User: A proline sits beside an arginine in a loop near the start of my target, a bacterial mobile element protein. How does my nanobody meet it?

Target: MKTPLFVRPLTDADHDALTSGLRSSDAFTLRRCQIVLASSRGEHASAIARQLGCSEQGVRNAIAAFNRAGTAALARRSSRPATPASYRSSPPPCGNVRDAA

Starting nanobody: QVQLQESGGGLVQAGGSLRLSCAASGSDFIIDAAGWYRQAPGKEREFVATISRSGSTGYADSVKGRFTISRDNAKNTVYLQMNSLKPEDTAVYYCAVVVRFRSSPTPADQYWGQGTQVTVSS

Modelled complex:
Amino acid sequence: MKTPLFVRPLTDADHDALTSGLRSSDAFTLRRCQIVLASSRGEHASAIARQLGCSEQGVRNAIAAFNRAGTAALARRSSRPATPASYRSSPPPCGNVRDAA
Amino acid sequence: QVQLQESGGGLVQAGGSLRLSCAASGSDFIIDAAGWYRQAPGKEREFVATISRSGSTGYADSVKGRFTISRDNAKNTVYLQMNSLKPEDTAVYYCAVVVRFRSSPTPADQYWGQGTQVTVSS
């Protein structure tokens, strides 16, 4: 299943978090905020990739992660616990695994 | 659960106008943000317009000045007023909303409509 080409509509809270993340010292957060904000203005993933100097697939992954997890996708993922939590019992069903992409 | 019903599409002559509606129904909720997207035959889906709960709007360059997104919170309905329509605007138009349920502090959920056809003849 292909990842979405555009970020979902942004809430006011999303805008606040993304704008704040543009001032982050963490390059991962900064890049994802740049990607999501550009997508929210209608820029295509290929254009965003060219502007930011990163891969188109990386742009699509960032958009998909934000669409799935919201502002939680703006932070680096920590290592996952090894425990089999019920909210994570499914292996990768198409399109809804909680992964940072 | 939220159900979306898009309406207002149809066939229109170039230069004409249409107003699309996206009515959200379901449990007690609010619409935190909404947007319109479109997909023409053989093309990728593209962004058209967005509106936040505070009323901030955004538009794709191709529709600025011709389309206006608005919302009626009492009706849980989002609108797209499309003026000065061109054949290039022919597409299936999709509504997307992000909602927050009044009874829950959980993250906002997103919902997509099934689309409504807009056809602009020359």
């Amino acid at each position: 299943m292909k990842t979405p080409l555009f970020v979902r509509p942004l809430t006011d809270a999303d805008h606040d978090a993304l704008t704040s993340g543009l001032r982050s010292s963490d390059a991962f957060t900064l890049r994802r905020c740049q990607i999501v904000l550009a997508s929210s203005r209608g820029e295509h993933a290929s254009a965003i990739a060219r502007q930011l100097g990163c891969s188109e697939q990386g742009v699509r992954n960032a958009i998909a992660a934000f669409n799935r997890a919201g502002t939680a996708a703006l932070a680096r993922r920590s290592s996952r616990p090894a425990t089999p939590a019920s909210y994570r019992s499914s292996p990768p069903p198409c399109g809804n695994v909680r992964d940072a992409a | 659960q939220v159900q979306l019903q898009e309406s207002g599409g149809g066939l229109v002559q170039a230069g004409g106008s249409l107003r699309l509606s996206c009515a959200a129904s379901g449990s007690d909720f609010i619409i935190d943000a909404a947007g319109w997207y479109r997909q023409a035959p053989g093309k990728e889906r593209e962004f058209v317009a967005t509106i936040s709960r505070s009323g901030s709007t955004g538009y794709a360059d191709s529709v600025k000045g011709r389309f206006t997104i608005s919302r009626d919170n009492a009706k849980n309905t989002v609108y797209l007023q499309m003026n000065s329509l061109k054949p290039e605007d022919t597409a299936v138009y999709y509504c997307a909303v992000v909602v927050r349920f009044r009874s829950s502090p959980t993250p906002a959920d997103q919902y997509w409509g099934q689309g409504t056809q807009v056809t602009v003849s020359s």

Advisor: All structures and binding effects here are computed, not measured, and numbering runs sequentially along each chain. That proline is target P9. The binder's A33 in CDR1 lies against P9, L10 and T11, with D32 also against T11. In CDR3, A96 meets P9, V98 meets R8 and P9, and Q110 meets R8. CDR2's S52 and S54 hydrogen-bond to target D12, while framework F47 rests on target R41 and G42. This design is the first baseline.

User: I'm tempted to drop S54D/Q110R from the panel. Would that mean missing a better binder?

Advisor: No, predicted binding declines. Binder R110 stays against target R8 and adds a hydrogen bond to the F6 backbone. Binder D54 keeps the backbone hydrogen bond to target D12 but loses serine's other one and brings two negative charges together, which plausibly outweighs the gain.

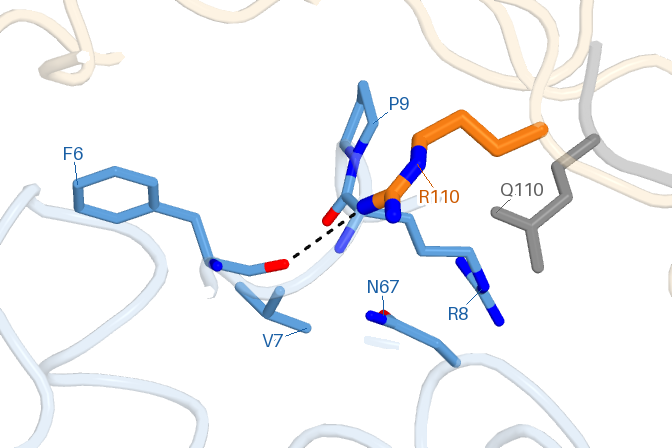
Q110R near target F6, R8 and P9, with the old side chain gray, the new one orange and target residues blue. Here and below, any dashes link polar atoms that lie close in one sampled model; the discussion ignores those that don't recur across predictions.

User: Would A33T/V98F/Q110Y hurt the binder's grip?

Advisor: Yes, it is predicted to weaken greatly, and the variant cannot be placed reliably. All three mutations enlarge residues lining target R8 through T11, so crowding is a reasonable guess.

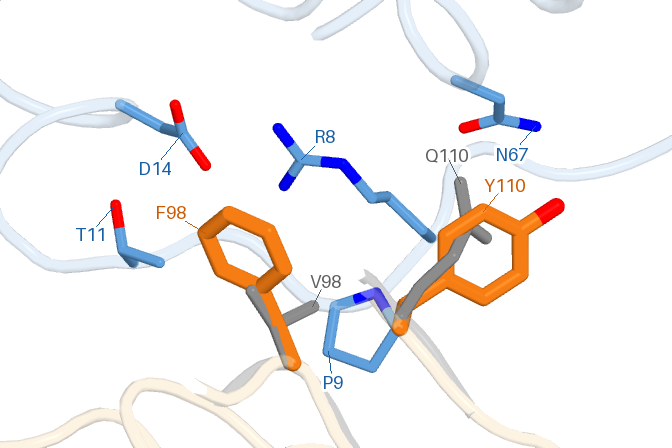
Q110Y and V98F laid onto the baseline pose, near target R8, P9 and T11.

User: Tell me whether T50P/Y59H affects binding.

Advisor: It seems to: modelled binding weakens, with no dependable pose. Binder T50 only grazes target P9 and Y59 has no steady contact, so lost contacts explain little. Proline might distort the strand supporting CDR2.

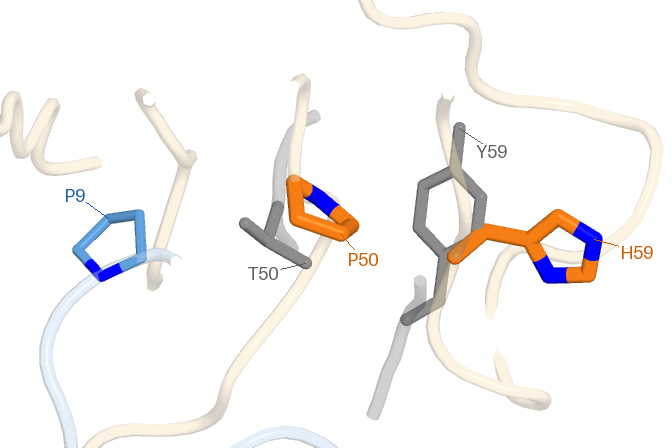
T50P and Y59H, shown with target P9.

User: Does A34E/S52K/V98E represent an improvement?

Advisor: No, a large predicted regression, and the pose is uncertain. Lysine might seem a match for target D12, and glutamate for R8, but they replace a short hydrogen-bond donor and a nonpolar contact. Both glutamates could also be costly to bury near target P9.

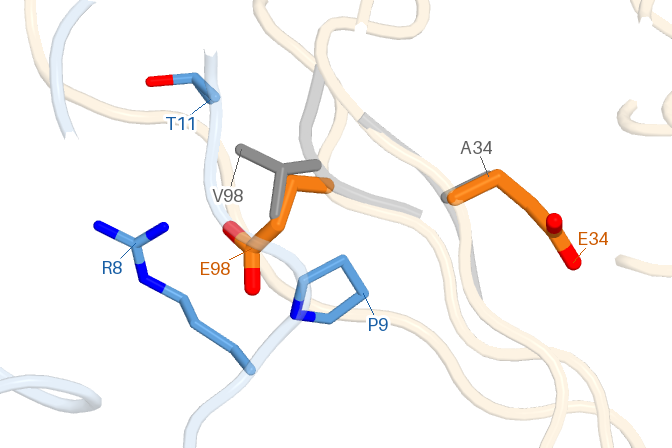
V98E and A34E near target R8, P9 and T11.

User: Would I miss a better binder by skipping A34N/T50R/S54G?

Advisor: No, it is expected to bind about the same, so the baseline stays. Binder G54 keeps only the backbone hydrogen bond to target D12, while N34, like alanine, just brushes P9. Binder R50 reaches the target's S40 backbone with a hydrogen bond, and Y37 and W112 gain contact with target F6. Gains and losses may cancel.

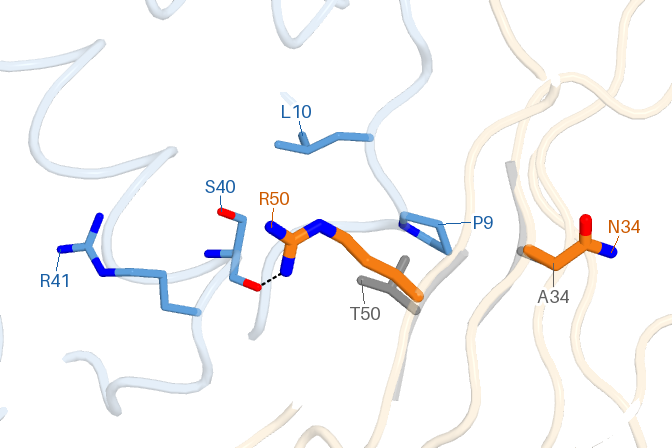
T50R and A34N near target P9, S40 and R41.

User: Would S52H/A96F/V98E loosen the binder's hold?

Advisor: Yes, sharply, according to the prediction, which finds no trustworthy pose. A ring replaces the serine bonded to target D12, and bulk and charge replace two small nonpolar contacts with P9. Any of these could be responsible.

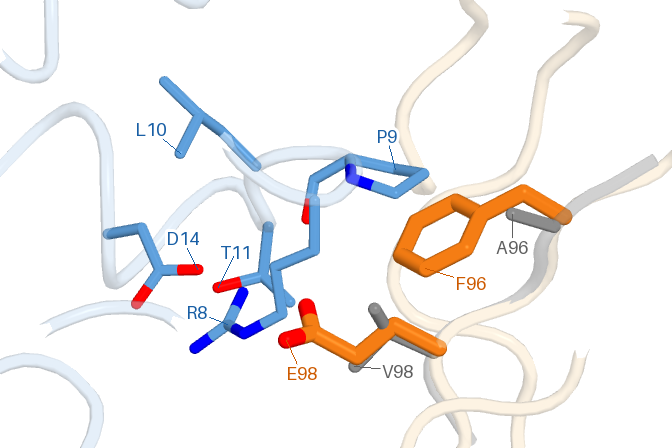
V98E and A96F laid onto the baseline pose, near target R8, P9 and T11.

User: Does D32Y/A34M/S54T affect binding?

Advisor: It seems to: computed binding weakens. Binder Y32 still lies against target T11, and M34 still hardly reaches P9. The clearest change is that T54 touches target D12 with neither of serine's hydrogen bonds. Threonine keeps a hydroxyl, but its extra methyl may spoil the geometry.

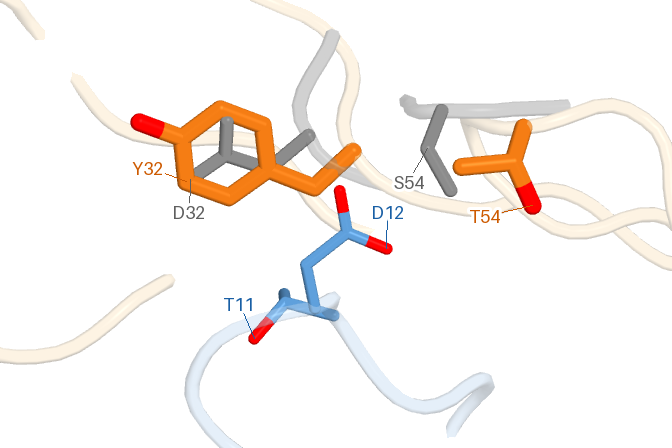
S54T and D32Y beside target T11 and D12.

User: Is A33S/S52F/F101Y an improvement?

Advisor: No, it is a major predicted setback, without a credible pose. Binder F101 has no steady target contact to lose. Likelier causes are a polar group at 33, against the target's P9 stretch, and a phenyl ring at 52 that cannot hydrogen-bond to D12.

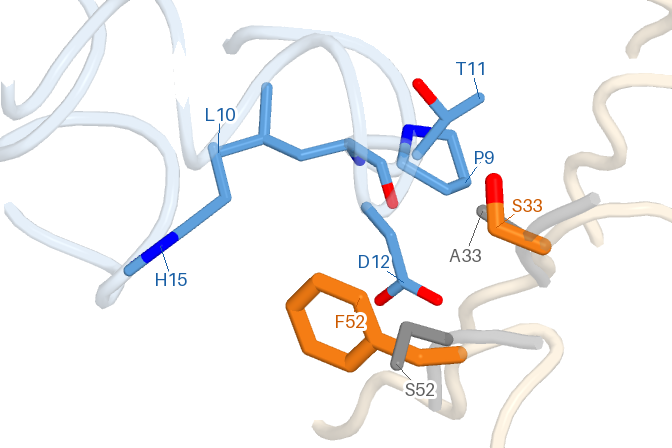
A33S and S52F near target P9, T11 and D12.

User: I'm inclined to drop D32E/R53P. Would I lose a better binder?

Advisor: No, binding is expected to decline, and the placement is unclear. Binder D32 contacts target T11, while R53 only skims D12. Proline at 53 might reshape the turn between the two serines that bond to D12.

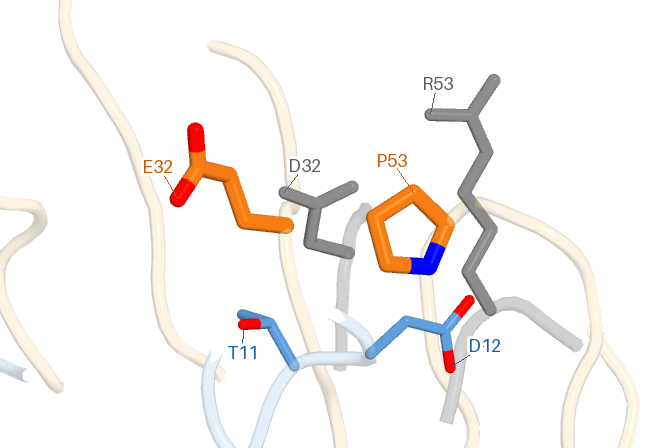
D32E and R53P near target T11 and D12.

User: Would T50F/Y59E hurt the grip?

Advisor: Yes, the predicted loss is large, and no pose is convincing. Neither original residue makes much target contact, so the cause is unclear. Binder position 50 accepts a flexible arginine in an earlier step, but a rigid ring may fit less easily beside target P9.

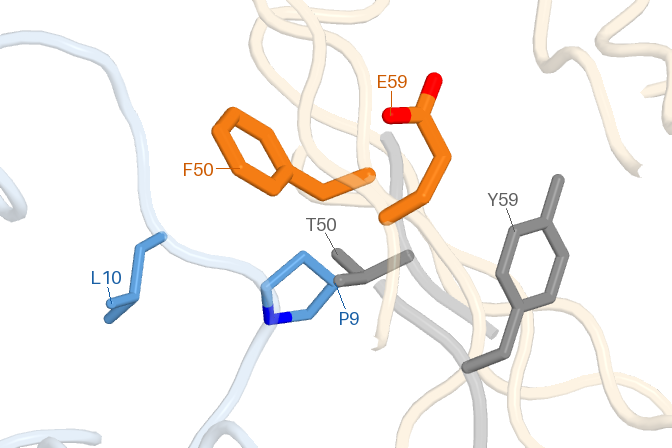
T50F and Y59E, shown with target P9 and L10.

User: Tell me whether S54D/Y59F changes binding.

Advisor: It seems to: predicted binding weakens, and the pose is unresolved. Binder Y59 has no steady contact, and S54D now appears in two weaker variants. That supports repulsion from target D12, although neither step isolates it.

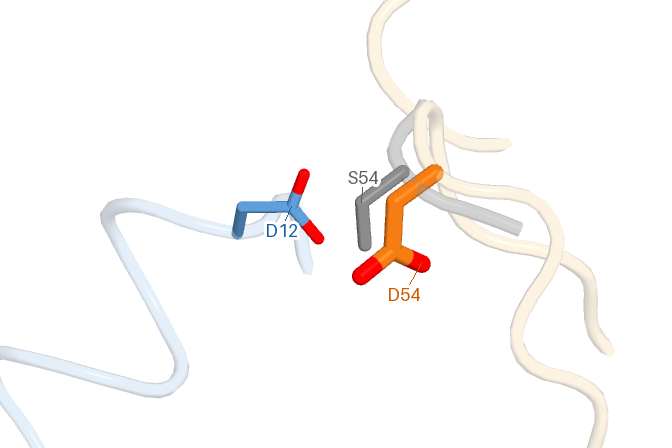
S54D beside target D12.

User: Does G35N/S52N/A108N represent an improvement?

Advisor: Yes, a predicted improvement, and it becomes the baseline. In CDR1, N35 rests against target P9, which glycine scarcely reaches. Binder N52 keeps a hydrogen bond to target D12 and also contacts T11. In CDR3, N108 hydrogen-bonds to target R8, where alanine has no steady contact, and framework Y37 picks up target F6. These modest enlargements seem to fill gaps, though the credit cannot be divided.

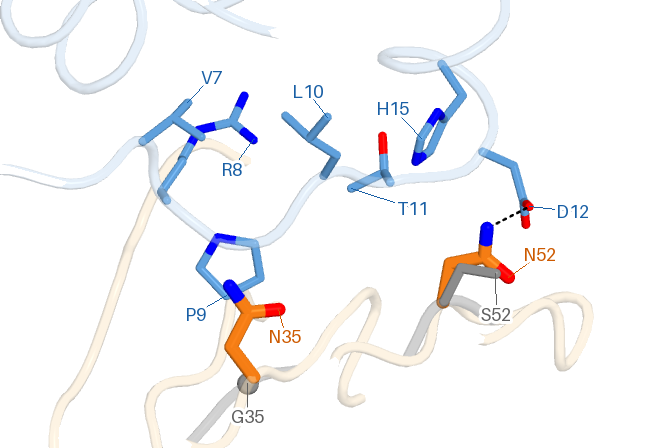
S52N and G35N near target P9, T11 and D12.

User: Would leaving out A33L/A34V/V98G mean missing a better binder?

Advisor: No, modelled binding falls far below the new baseline, with no reliable pose. Leucine may crowd target P9 through T11, while glycine removes the side chain against R8 and P9. Every replacement so far at binder 33 or 98 belongs to a much weaker variant, suggesting a close fit.

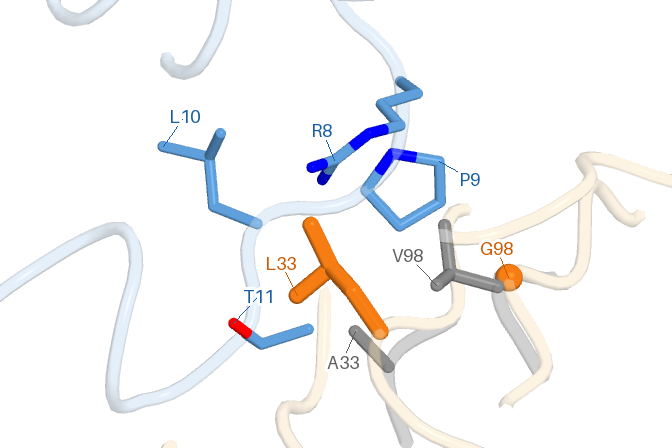
A33L and V98G laid onto the baseline pose, near target R8, P9 and T11.

User: Would N52T/N108F hurt the hold on the target?

Advisor: No, it is predicted to improve it, and both mutations join N35 in the baseline. Binder T52 gives up the contact with target T11 but keeps a hydrogen bond to D12. F108 trades the hydrogen bond to target R8 for contact with R8, A69 and G70. An aromatic ring can lie well along arginine, so this broader contact may be the gain, though T52 could contribute.

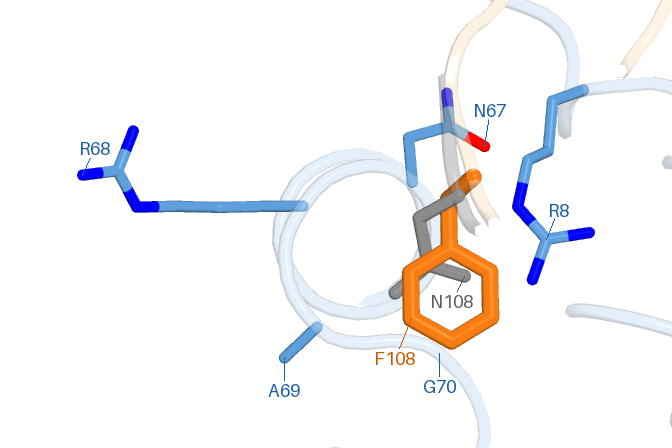
N108F near target R8, A69 and G70.

User: Does N35G/T52E/P107V affect how it binds?

Advisor: It seems to: computed binding weakens greatly. Binder E52 loses the hydrogen bond to target D12 and puts a like charge beside it. G35 again hardly reaches target P9, and Q110 loses its baseline contact with P9, though A96 regains one. V107, like the proline it replaces, makes no steady contact. Repulsion and a looser fit probably combine.

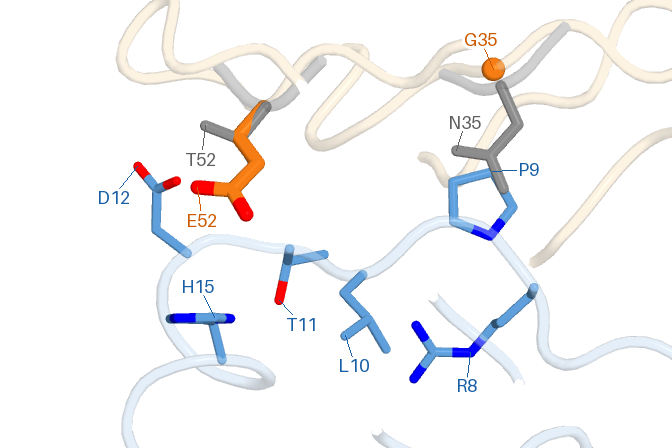
T52E and N35G near target P9 and D12.

User: Is D32I/T52F/Q110A an improvement?

Advisor: No, a steep predicted regression, with no settled pose. Phenylalanine at 52 again offers target D12 no hydrogen bond, and alanine at 110 is probably too short to cover R8 and P9. The effect of I32 beside target T11 cannot be separated out.

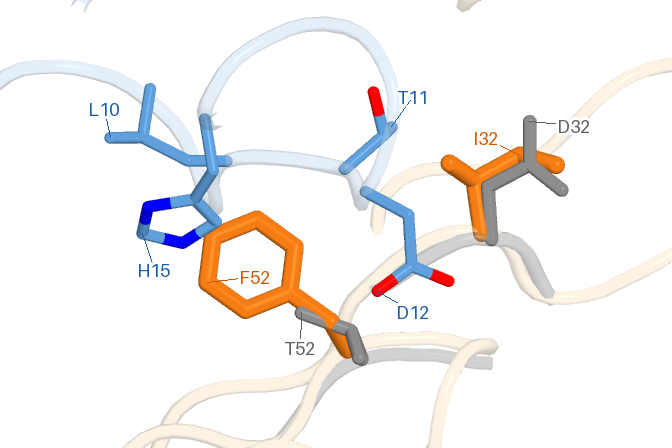
T52F and D32I laid onto the baseline pose, near target T11 and D12.

User: I'm tempted to drop S54Y/Q110D. Would that cost me a better binder?

Advisor: No, expected binding drops sharply, and the pose is doubtful. Tyrosine may be too large to reproduce serine's hydrogen bonds to target D12. Aspartate complements target R8 in charge, but it is shorter than glutamine and may lose the contact with R8 and P9.

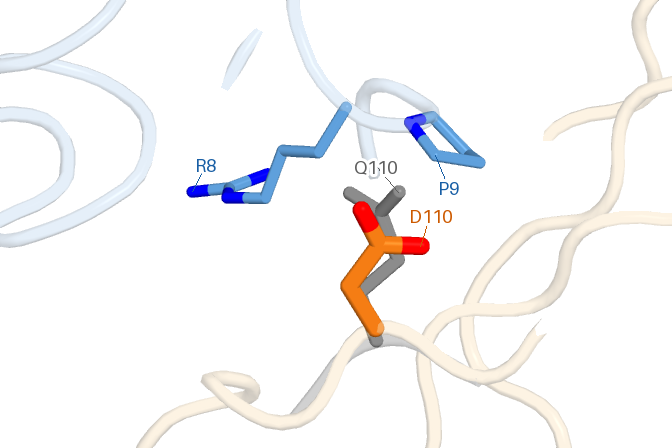
Q110D laid onto the baseline pose, near target R8 and P9.

User: Which design comes out best?

Advisor: The one carrying G35N/S52T/A108F relative to the start. It is predicted to bind far better than the starting nanobody, with a confidently modelled interface.

Final sequence: QVQLQESGGGLVQAGGSLRLSCAASGSDFIIDAANWYRQAPGKEREFVATITRSGSTGYADSVKGRFTISRDNAKNTVYLQMNSLKPEDTAVYYCAVVVRFRSSPTPFDQYWGQGTQVTVSS

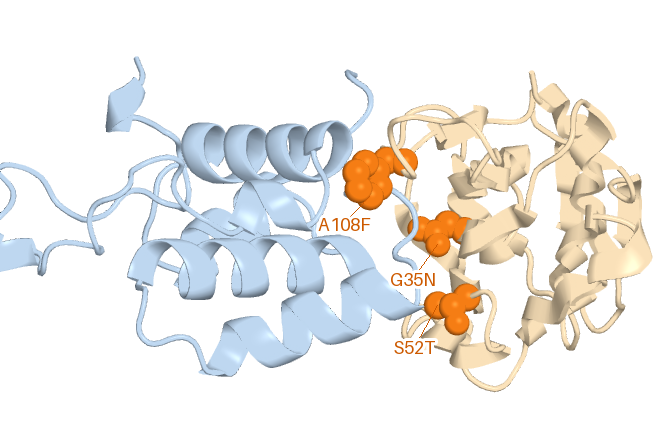
The final complex, with the target pale blue, the binder pale orange and side chains that differ from the start as orange spheres.

User: So what does this target want from a binder?

Advisor: The predictions favor a close fit around target P9, supplied by the binder's small A33, mid-sized N35, nonpolar V98 and longer Q110. At target R8, A69 and G70, they favor an aromatic ring at binder 108. At target D12, they favor short, neutral hydrogen-bond donors: threonine, asparagine or serine at 52, and serine at 54, where glycine also appears tolerable.

Binder D32 covers target T11, and the framework completes the interface. Its Y37 meets target F6, F47 meets R41 and G42, R45 meets P4, and E44 meets M1 and P4 and hydrogen-bonds to H44. These framework positions are untested by mutation.

The predictions disfavor acidic or bulky residues facing target D12, replacing binder A33 or V98, shortening Q110, and proline at 50 or 53. Because every step combines mutations, each single-position preference remains an inference.